The binder covers a patch of Halococcus thioredoxin made up of the loop carrying its redox-active cysteines, neighbouring loops, the edge of a strand and parts of nearby helices. This surface mixes aromatic, aliphatic and polar side chains with exposed backbone.

Target sequence: MSVTLKDFYADWCGPCKTQDPILEEIEADRDGSVEFEKIDVDEDQETANEYQVRSIPTLVVENDDGVVERFIGVTQRDEIESALDEAGA

Starting minibinder, 88 residues: SEEEFEELSAEEIRDLNAIIQYFEEKFDAILDEAEDEELSNELIGIFWKAQNEAWEKFADGEIDLEGVRELFEAILEEAAEKLEEAKQ

Structure prediction before any mutation:
Amino acid sequence: MSVTLKDFYADWCGPCKTQDPILEEIEADRDGSVEFEKIDVDEDQETANEYQVRSIPTLVVENDDGVVERFIGVTQRDEIESALDEAGA
Amino acid sequence: SEEEFEELSAEEIRDLNAIIQYFEEKFDAILDEAEDEELSNELIGIFWKAQNEAWEKFADGEIDLEGVRELFEAILEEAAEKLEEAKQ
């Protein structure tokens, strides 16, 4: 099962800077089992619209079957880890 | 200052996220009426910028949670006016 975490962000987004180190720690611990994608909503509005992103940061955890979980706002490690596990990572 | 977001408690972050989510639902109703993609993208951008302003001002102590709600009420009003103008 391929697991992806999409991180929708913007350079002007202060809360996104709080989210970034949390994601970096998770990525280091997952040893390549999860694809981490960063989506700059100013550069890729089409993808942000496709996922109906209205708030940033927004995290979308998905696998081969589709979206597993969405998180709106700064999200703590435990919640993200649980969603990744649920997705098959 | 530059560390405001890092100094917010987990409860404060949760409270802000809840307010943003509440207003996101109201904002979605406006977006459902926007039939022009360019208008929709403009409205979404306005909401994204309002969220960042709310986070910064709350973290800096410039506004409290009621101030955050007032900021979003003003942004919703602006978005609704832009939608109504586009229908003219």
């Amino acid at each position: 099962m391929s697991v992806t975490l999409k991180d929708f962000y913007a350079d002007w987004c202060g809360p996104c800077k709080t989210q970034d180190p949390i994601l970096e720690e998770i990525e280091a611990d997952r040893d390549g089992s999860v694809e981490f994608e960063k989506i700059d909503v100013d550069e890729d509005q089409e993808t942000a619209n496709e996922y109906q992103v209205r708030s940033i940061p927004t995290l979308v955890v998905e696998n081969d079957d589709g979206v597993v979980e969405r998180f709106i706002g700064v999200t703590q490690r435990d919640e993200i880890e649980s969603a990744l596990d649920e997705a098959g990572a | 200052s530059e560390e405001e977001f890092e100094e917010l408690s987990a409860e404060e972050i949760r409270d802000l996220n809840a307010i943003i989510q509440y207003f996101e639902e109201k904002f979605d109703a406006i977006l459902d009426e926007a039939e022009d993609e360019e208008l929709s993208n403009e409205l979404i951008g306005i909401f994204w910028k309002a969220q960042n302003e709310a986070w910064e001002k709350f973290a800096d102590g410039e506004i409290d949670l009621e101030g955050v709600r007032e900021l979003f009420e003003a942004i919703l009003e602006e978005a609704a006016e832009k939608l109504e103008e586009a229908k003219q």

All structures and effects on binding are computed from a model of the interface, and none is measured. Mutations are always in the binder, and each variant is made from and compared with the best design so far, called the working design.

## Variant 1

W48->Y changes helix 2 of the starting binder, which has no reliable placement on the target and so no assignable contacts. Should this mutation be made, recognition of the target is predicted to improve greatly. The new tyrosine lies against target W12, V41, R54, S55 and I56. Its smaller ring probably fits where the bulkier indole cannot. This variant becomes the working design.

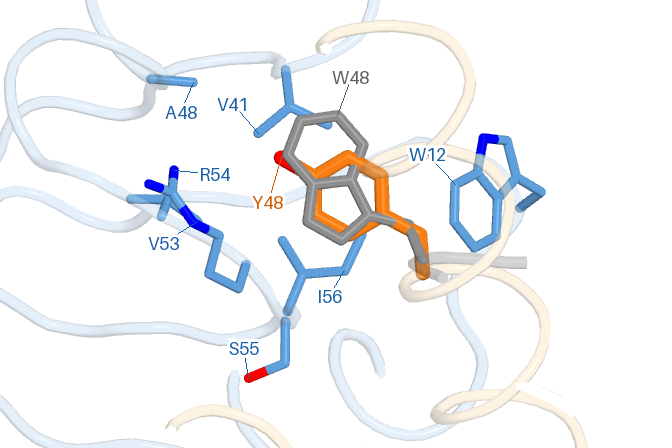
W48->Y beside target W12, V41 and V53 to I56, with the old side chain gray, the new one orange and target residues blue. These views use one predicted model apiece and draw its polar contacts as dashes; a bond that most other predictions lack is treated as absent in the text.

## Variant 2

N17->F + L31->E + Y48->V alters the tyrosine and helix 1. Binder N17 touches target G73 and hydrogen-bonds to the backbone of target V74, while binder L31 rests on target R54. The model suggests that this variant binds much less strongly than the working design. No dependable pose remains, and it is dropped. Losing the ring, the backbone bond or the leucine packing could each be responsible.

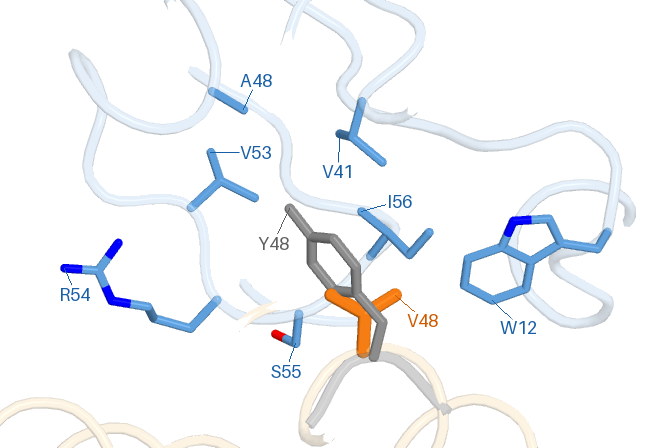
Y48->V near target W12, V41 and V53 to I56, with the variant superimposed on the earlier pose.

## Variant 3

A10->L + Y48->I + A86->S again replaces the tyrosine. Binder A10 only grazes target Q76, and binder A86 has no lasting contact. Predicted affinity is severely compromised. The binder cannot be placed with confidence, and the variant is discarded. Position 48 is the likeliest cause, since a branched aliphatic side chain offers neither a flat ring nor a hydroxyl, although the mutation is not isolated.

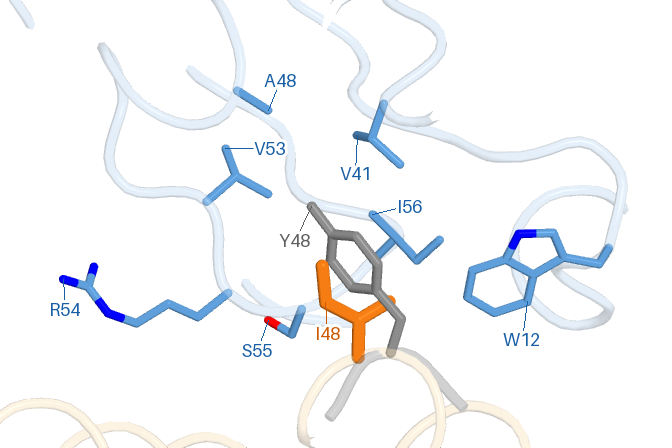
Y48->I with target W12, V41 and V53 to I56.

## Variant 4

E24->Q + L31->R changes two binder residues that lie against target R54. Binder E24 also hydrogen-bonds to target S55, including its backbone, and forms a salt bridge with target R70. Under these mutations, modelled binding is far worse. The pose becomes uncertain, and neither is kept. Removing an acid and adding an arginine beside the target's arginines plausibly makes the charges less compatible.

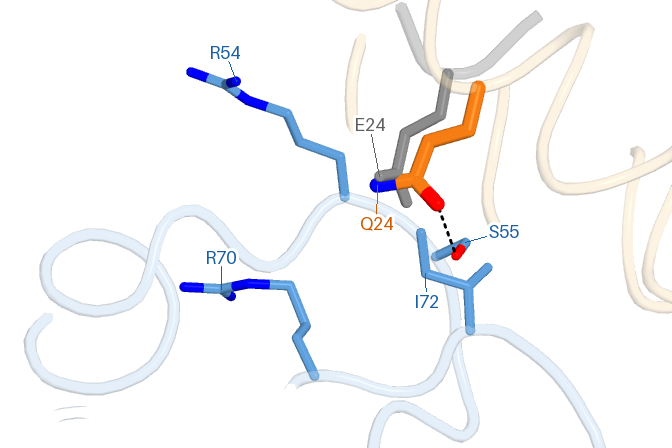
E24->Q with target R54, S55, R70 and I72.

## Variant 5

E3->N + L71->M changes a loop residue and a helix 3 residue, neither in sustained contact with the target. With both in place, computed binding is about the same as for the working design. The replacements also stay off the interface, which probably explains the indifference. They are not retained.

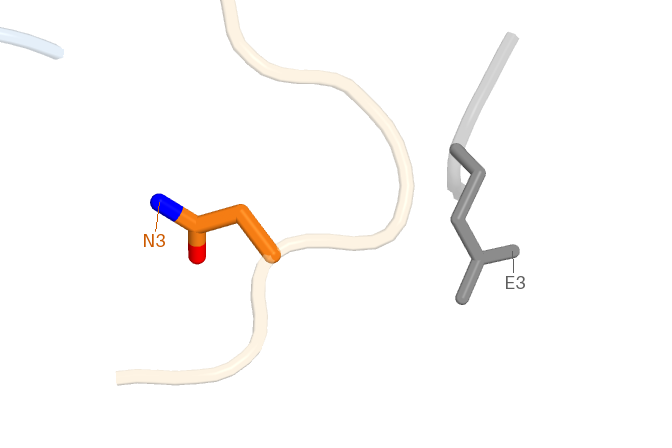
E3->N, with the old binder superimposed on the new pose and no target residue close enough to draw.

## Variant 6

F5->N + I20->L pairs a loop position away from the target with a helix 1 isoleucine that just brushes target S55 and I72. Set against the working design, this variant is a stronger predicted binder. Binder L20 packs against both residues, while binder N5 makes no steady contact. Binder W55 gains target T18, and binder Q21 loses target I72. Leucine's different branching may give a closer fit, but its share is not isolated. Both mutations are carried forward.

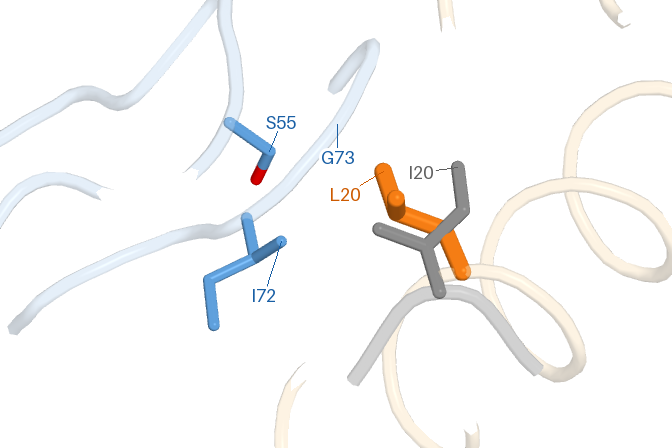
I20->L with target S55, I72 and G73.

## Variant 7

L20->I + E24->Q reverses the leucine that packs on target S55 and I72, and neutralizes the glutamate that meets target R54, S55 and I72. Should both be made, recognition is expected to remain essentially unaltered. Binder I20 makes only glancing contact, and binder Q24 keeps target R54 and a hydrogen bond to target S55. Binder F47 gains packing on target R54. Neither leucine nor the charge appears indispensable, which shifts suspicion in variant 4 toward L31->R. The working design stays.

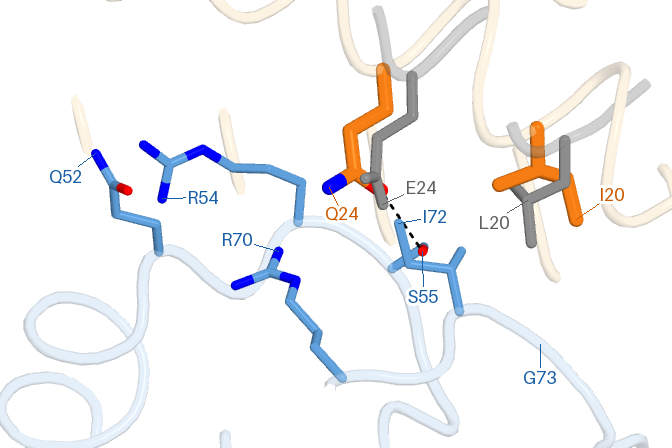
L20->I + E24->Q with target R54, S55, R70 and I72.

## Variant 8

K49->V + N52->L + W55->M changes the face of helix 2. Binder K49 and N52 touch target W12, the asparagine also bonding to the backbone of target G14, and binder W55 covers target P15, T18 and V74. The variant appears, by prediction, to bind much less strongly. Binder V49 loses contact, L52 keeps only target W12, and binder M55 reaches target W12 and P15. The pose shifts, costing binder N41 its contacts with target Q45 and N49. Losing a backbone bond and a broad ring together probably loosens the fit, and the variant is rejected.

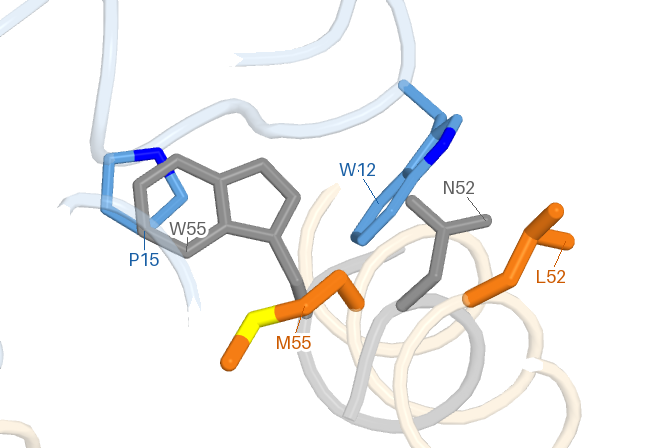
N52->L + W55->M with target W12 and P15, the old binder superimposed on the new pose.

## Variant 9

L20->Y + I44->N + W55->Y replaces binder residues that pack, respectively, on target S55 and I72, on target R54, and on target P15, T18 and V74. Computed affinity is reduced. Binder Y20 retains only target I72, binder N44 bonds to the backbone of target V53, and binder Y55 touches target P15 and bonds to target T18. Binder Q51 exchanges target I56 for bonds to target R54 and S55. The new polar contacts apparently do not repay the lost packing, and the mutations are dropped.

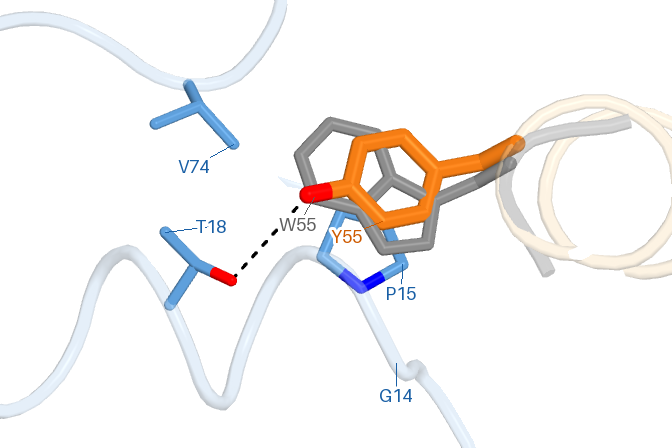
W55->Y with target G14, P15, T18 and V74.

## Variant 10

F47->I replaces a helix 2 ring in light contact with target R54 and S55. Under this mutation, predicted binding is worse. The isoleucine only skims target R54. Although binder L16 and Q21 gain contacts, binder L20 loses target I72, binder N41 loses target Q45, and binder Y48 loses target S55. The phenylalanine may therefore help position its neighbours, and it stays.

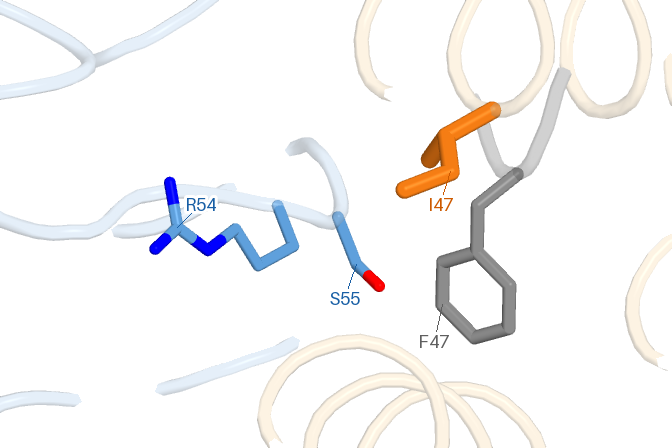
F47->I with target R54 and S55.

## Variant 11

D28->H + Q51->I removes binder D28's salt bridge with target R54 and replaces binder Q51, which lies on target S55 and I56 and bonds to the latter's backbone. With these in place, modelled binding is far weaker. No reliable pose is found, and the variant is discarded. Isoleucine cannot make the side-chain hydrogen bond and histidine lacks the negative charge, so either loss could be decisive.

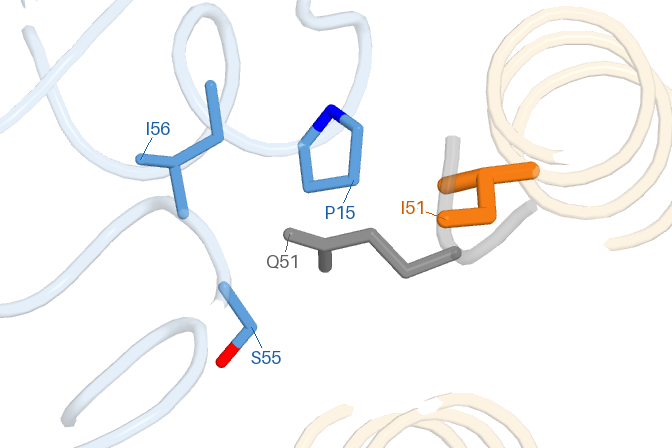
Q51->I with target P15, S55 and I56.

## Variant 12

F23->Y + E24->D changes a helix 1 ring with no persistent target contact and shortens the acid that meets target R54, S55 and I72. Relative to the working design, this is a much stronger predicted binder. Binder Y23 stays off the target, while binder D24 keeps target I72 and a hydrogen bond to target S55. Binder Q21 now packs on target I72 and bonds to its backbone, binder D28 packs on target R54, and binder Q51 loses its packing on target I56. The shorter acid may let helix 1 settle closer, though the tyrosine could contribute indirectly. Both mutations enter the working design.

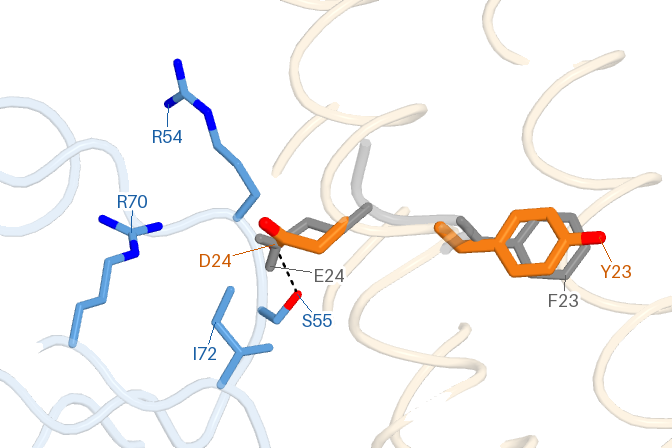
F23->Y + E24->D with target R54, S55, R70 and I72.

## Variant 13

L65->A trims a helix 3 residue that has no regular contact with the target. Should it be made, recognition is predicted to deteriorate. Alanine is equally uninvolved, so the contacts do not explain the result. The leucine may support the binder's own fold, and it is retained.

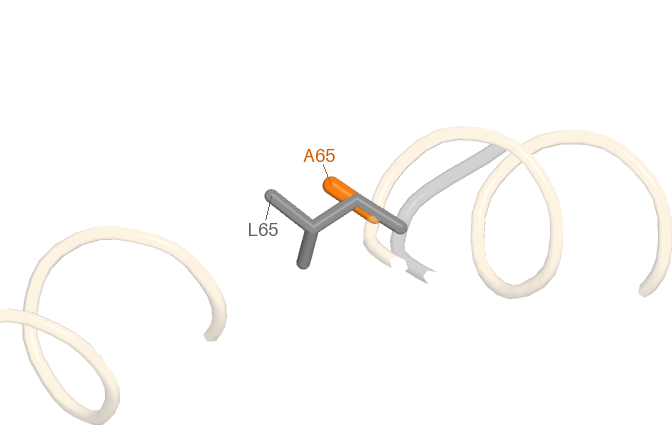
L65->A, with no target residue near enough to show.

## Variant 14

Y48->R + Q51->K replaces binder Y48, which spans target W12, V41 and V53 to I56, and binder Q51, which bonds to target S55 and the backbone of target R54 and I56. The computed result is a variant that binds far less strongly. It has no trustworthy pose and is rejected. Flexible cations probably cannot reproduce the ring packing and amide bonding, and may be repelled by target R54.

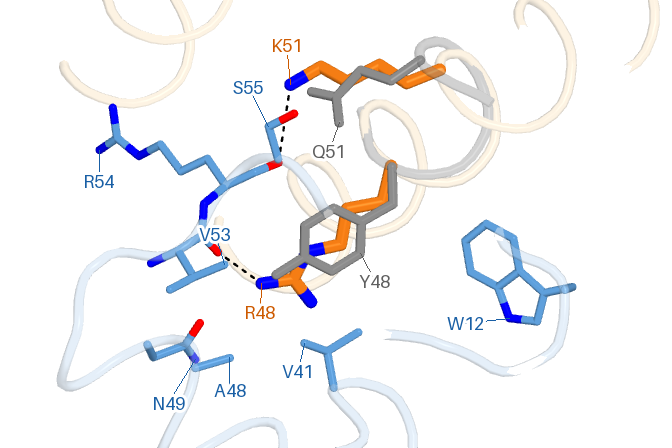
Y48->R + Q51->K with target W12, V41 and V53 to S55.

## Variant 15

G45->K + K49->R + R69->E changes three binder positions, of which only K49 steadily touches the target, at W12. Predicted affinity is improved. Binder R49 keeps that contact, binder K45 grazes target Q45, and binder E69 stays off the interface. Binder I44 and F47 gain packing on target R54. Arginine may lie well against the indole, and replacing glycine may stiffen helix 2, but these effects cannot be separated. All three are carried forward.

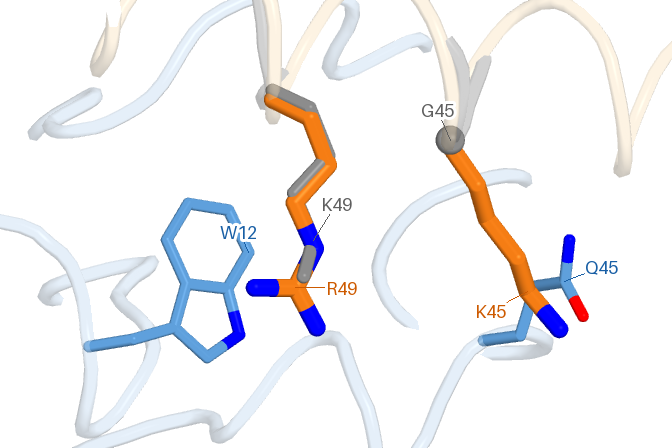
G45->K + K49->R with target W12 and Q45.

## Variant 16

L16->Y + L71->M replaces leucines in helices 1 and 3, neither in stable contact with the target. Under these mutations, modelled binding is essentially unaffected. Neither new side chain engages the target, and binder F47's loss of packing on target R54 carries no evident cost. The working design is unchanged.

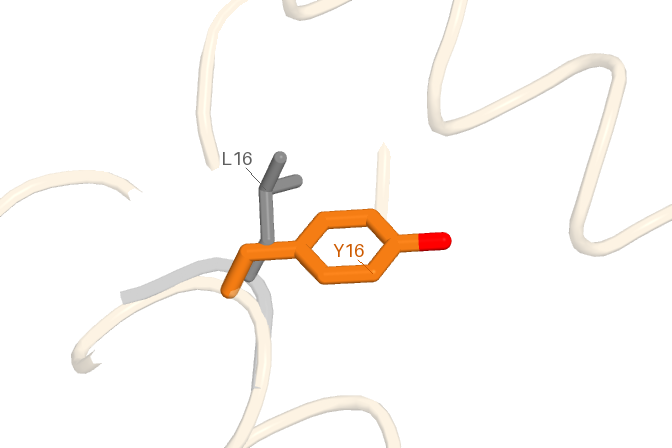
L16->Y, with no target residue within drawing range.

## Final design

The best design is variant 15, which carries F5->N + I20->L + F23->Y + E24->D + G45->K + W48->Y + K49->R + R69->E. It has a confidently modelled interface and is predicted to bind far better than the starting design.

Final sequence: SEEENEELSAEEIRDLNAILQYYDEKFDAILDEAEDEELSNELIKIFYRAQNEAWEKFADGEIDLEGVEELFEAILEEAAEKLEEAKQ

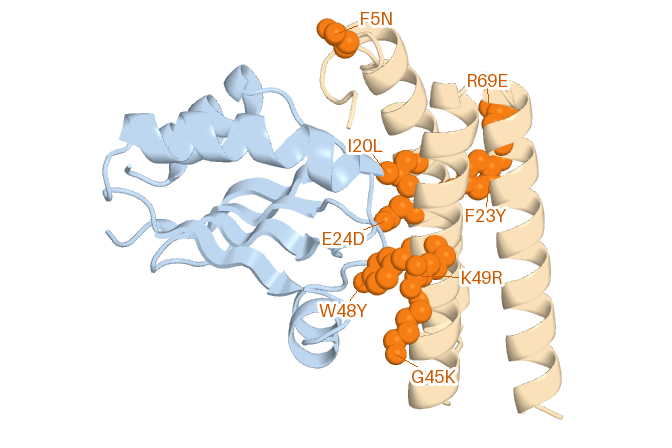
The final complex, with the target pale blue, the binder pale orange and side chains that differ from the start as orange spheres.

## What the predictions favor

The predictions most clearly favor tyrosine at binder position 48, lying among target W12, V41 and V53 to I56. Along the same helix they favor the amides Q51 and N52 for bonding to target backbone, R49 against target W12, and the broad ring of W55 over target P15 and V74.

Around target R54, the preferred arrangement combines the acid of binder D28 with the nonpolar binder residues L31, I44 and F47. Helix 1 meets target S55 and I72 with a leucine at position 20 and a short acid at 24, while the amides of binder N17 and Q21 bond to the backbone of target V74 and I72. Most of these preferences rest on contacts and grouped mutations, so they are less certain individually.

The predictions argue against tryptophan, branched aliphatics or arginine at binder position 48, charged residues at 31, added cations near target R54, and hydrophobic replacements for the backbone-bonding amides. They also favor keeping binder F47 and L65, whose replacement lowers predicted binding despite little or no direct contact.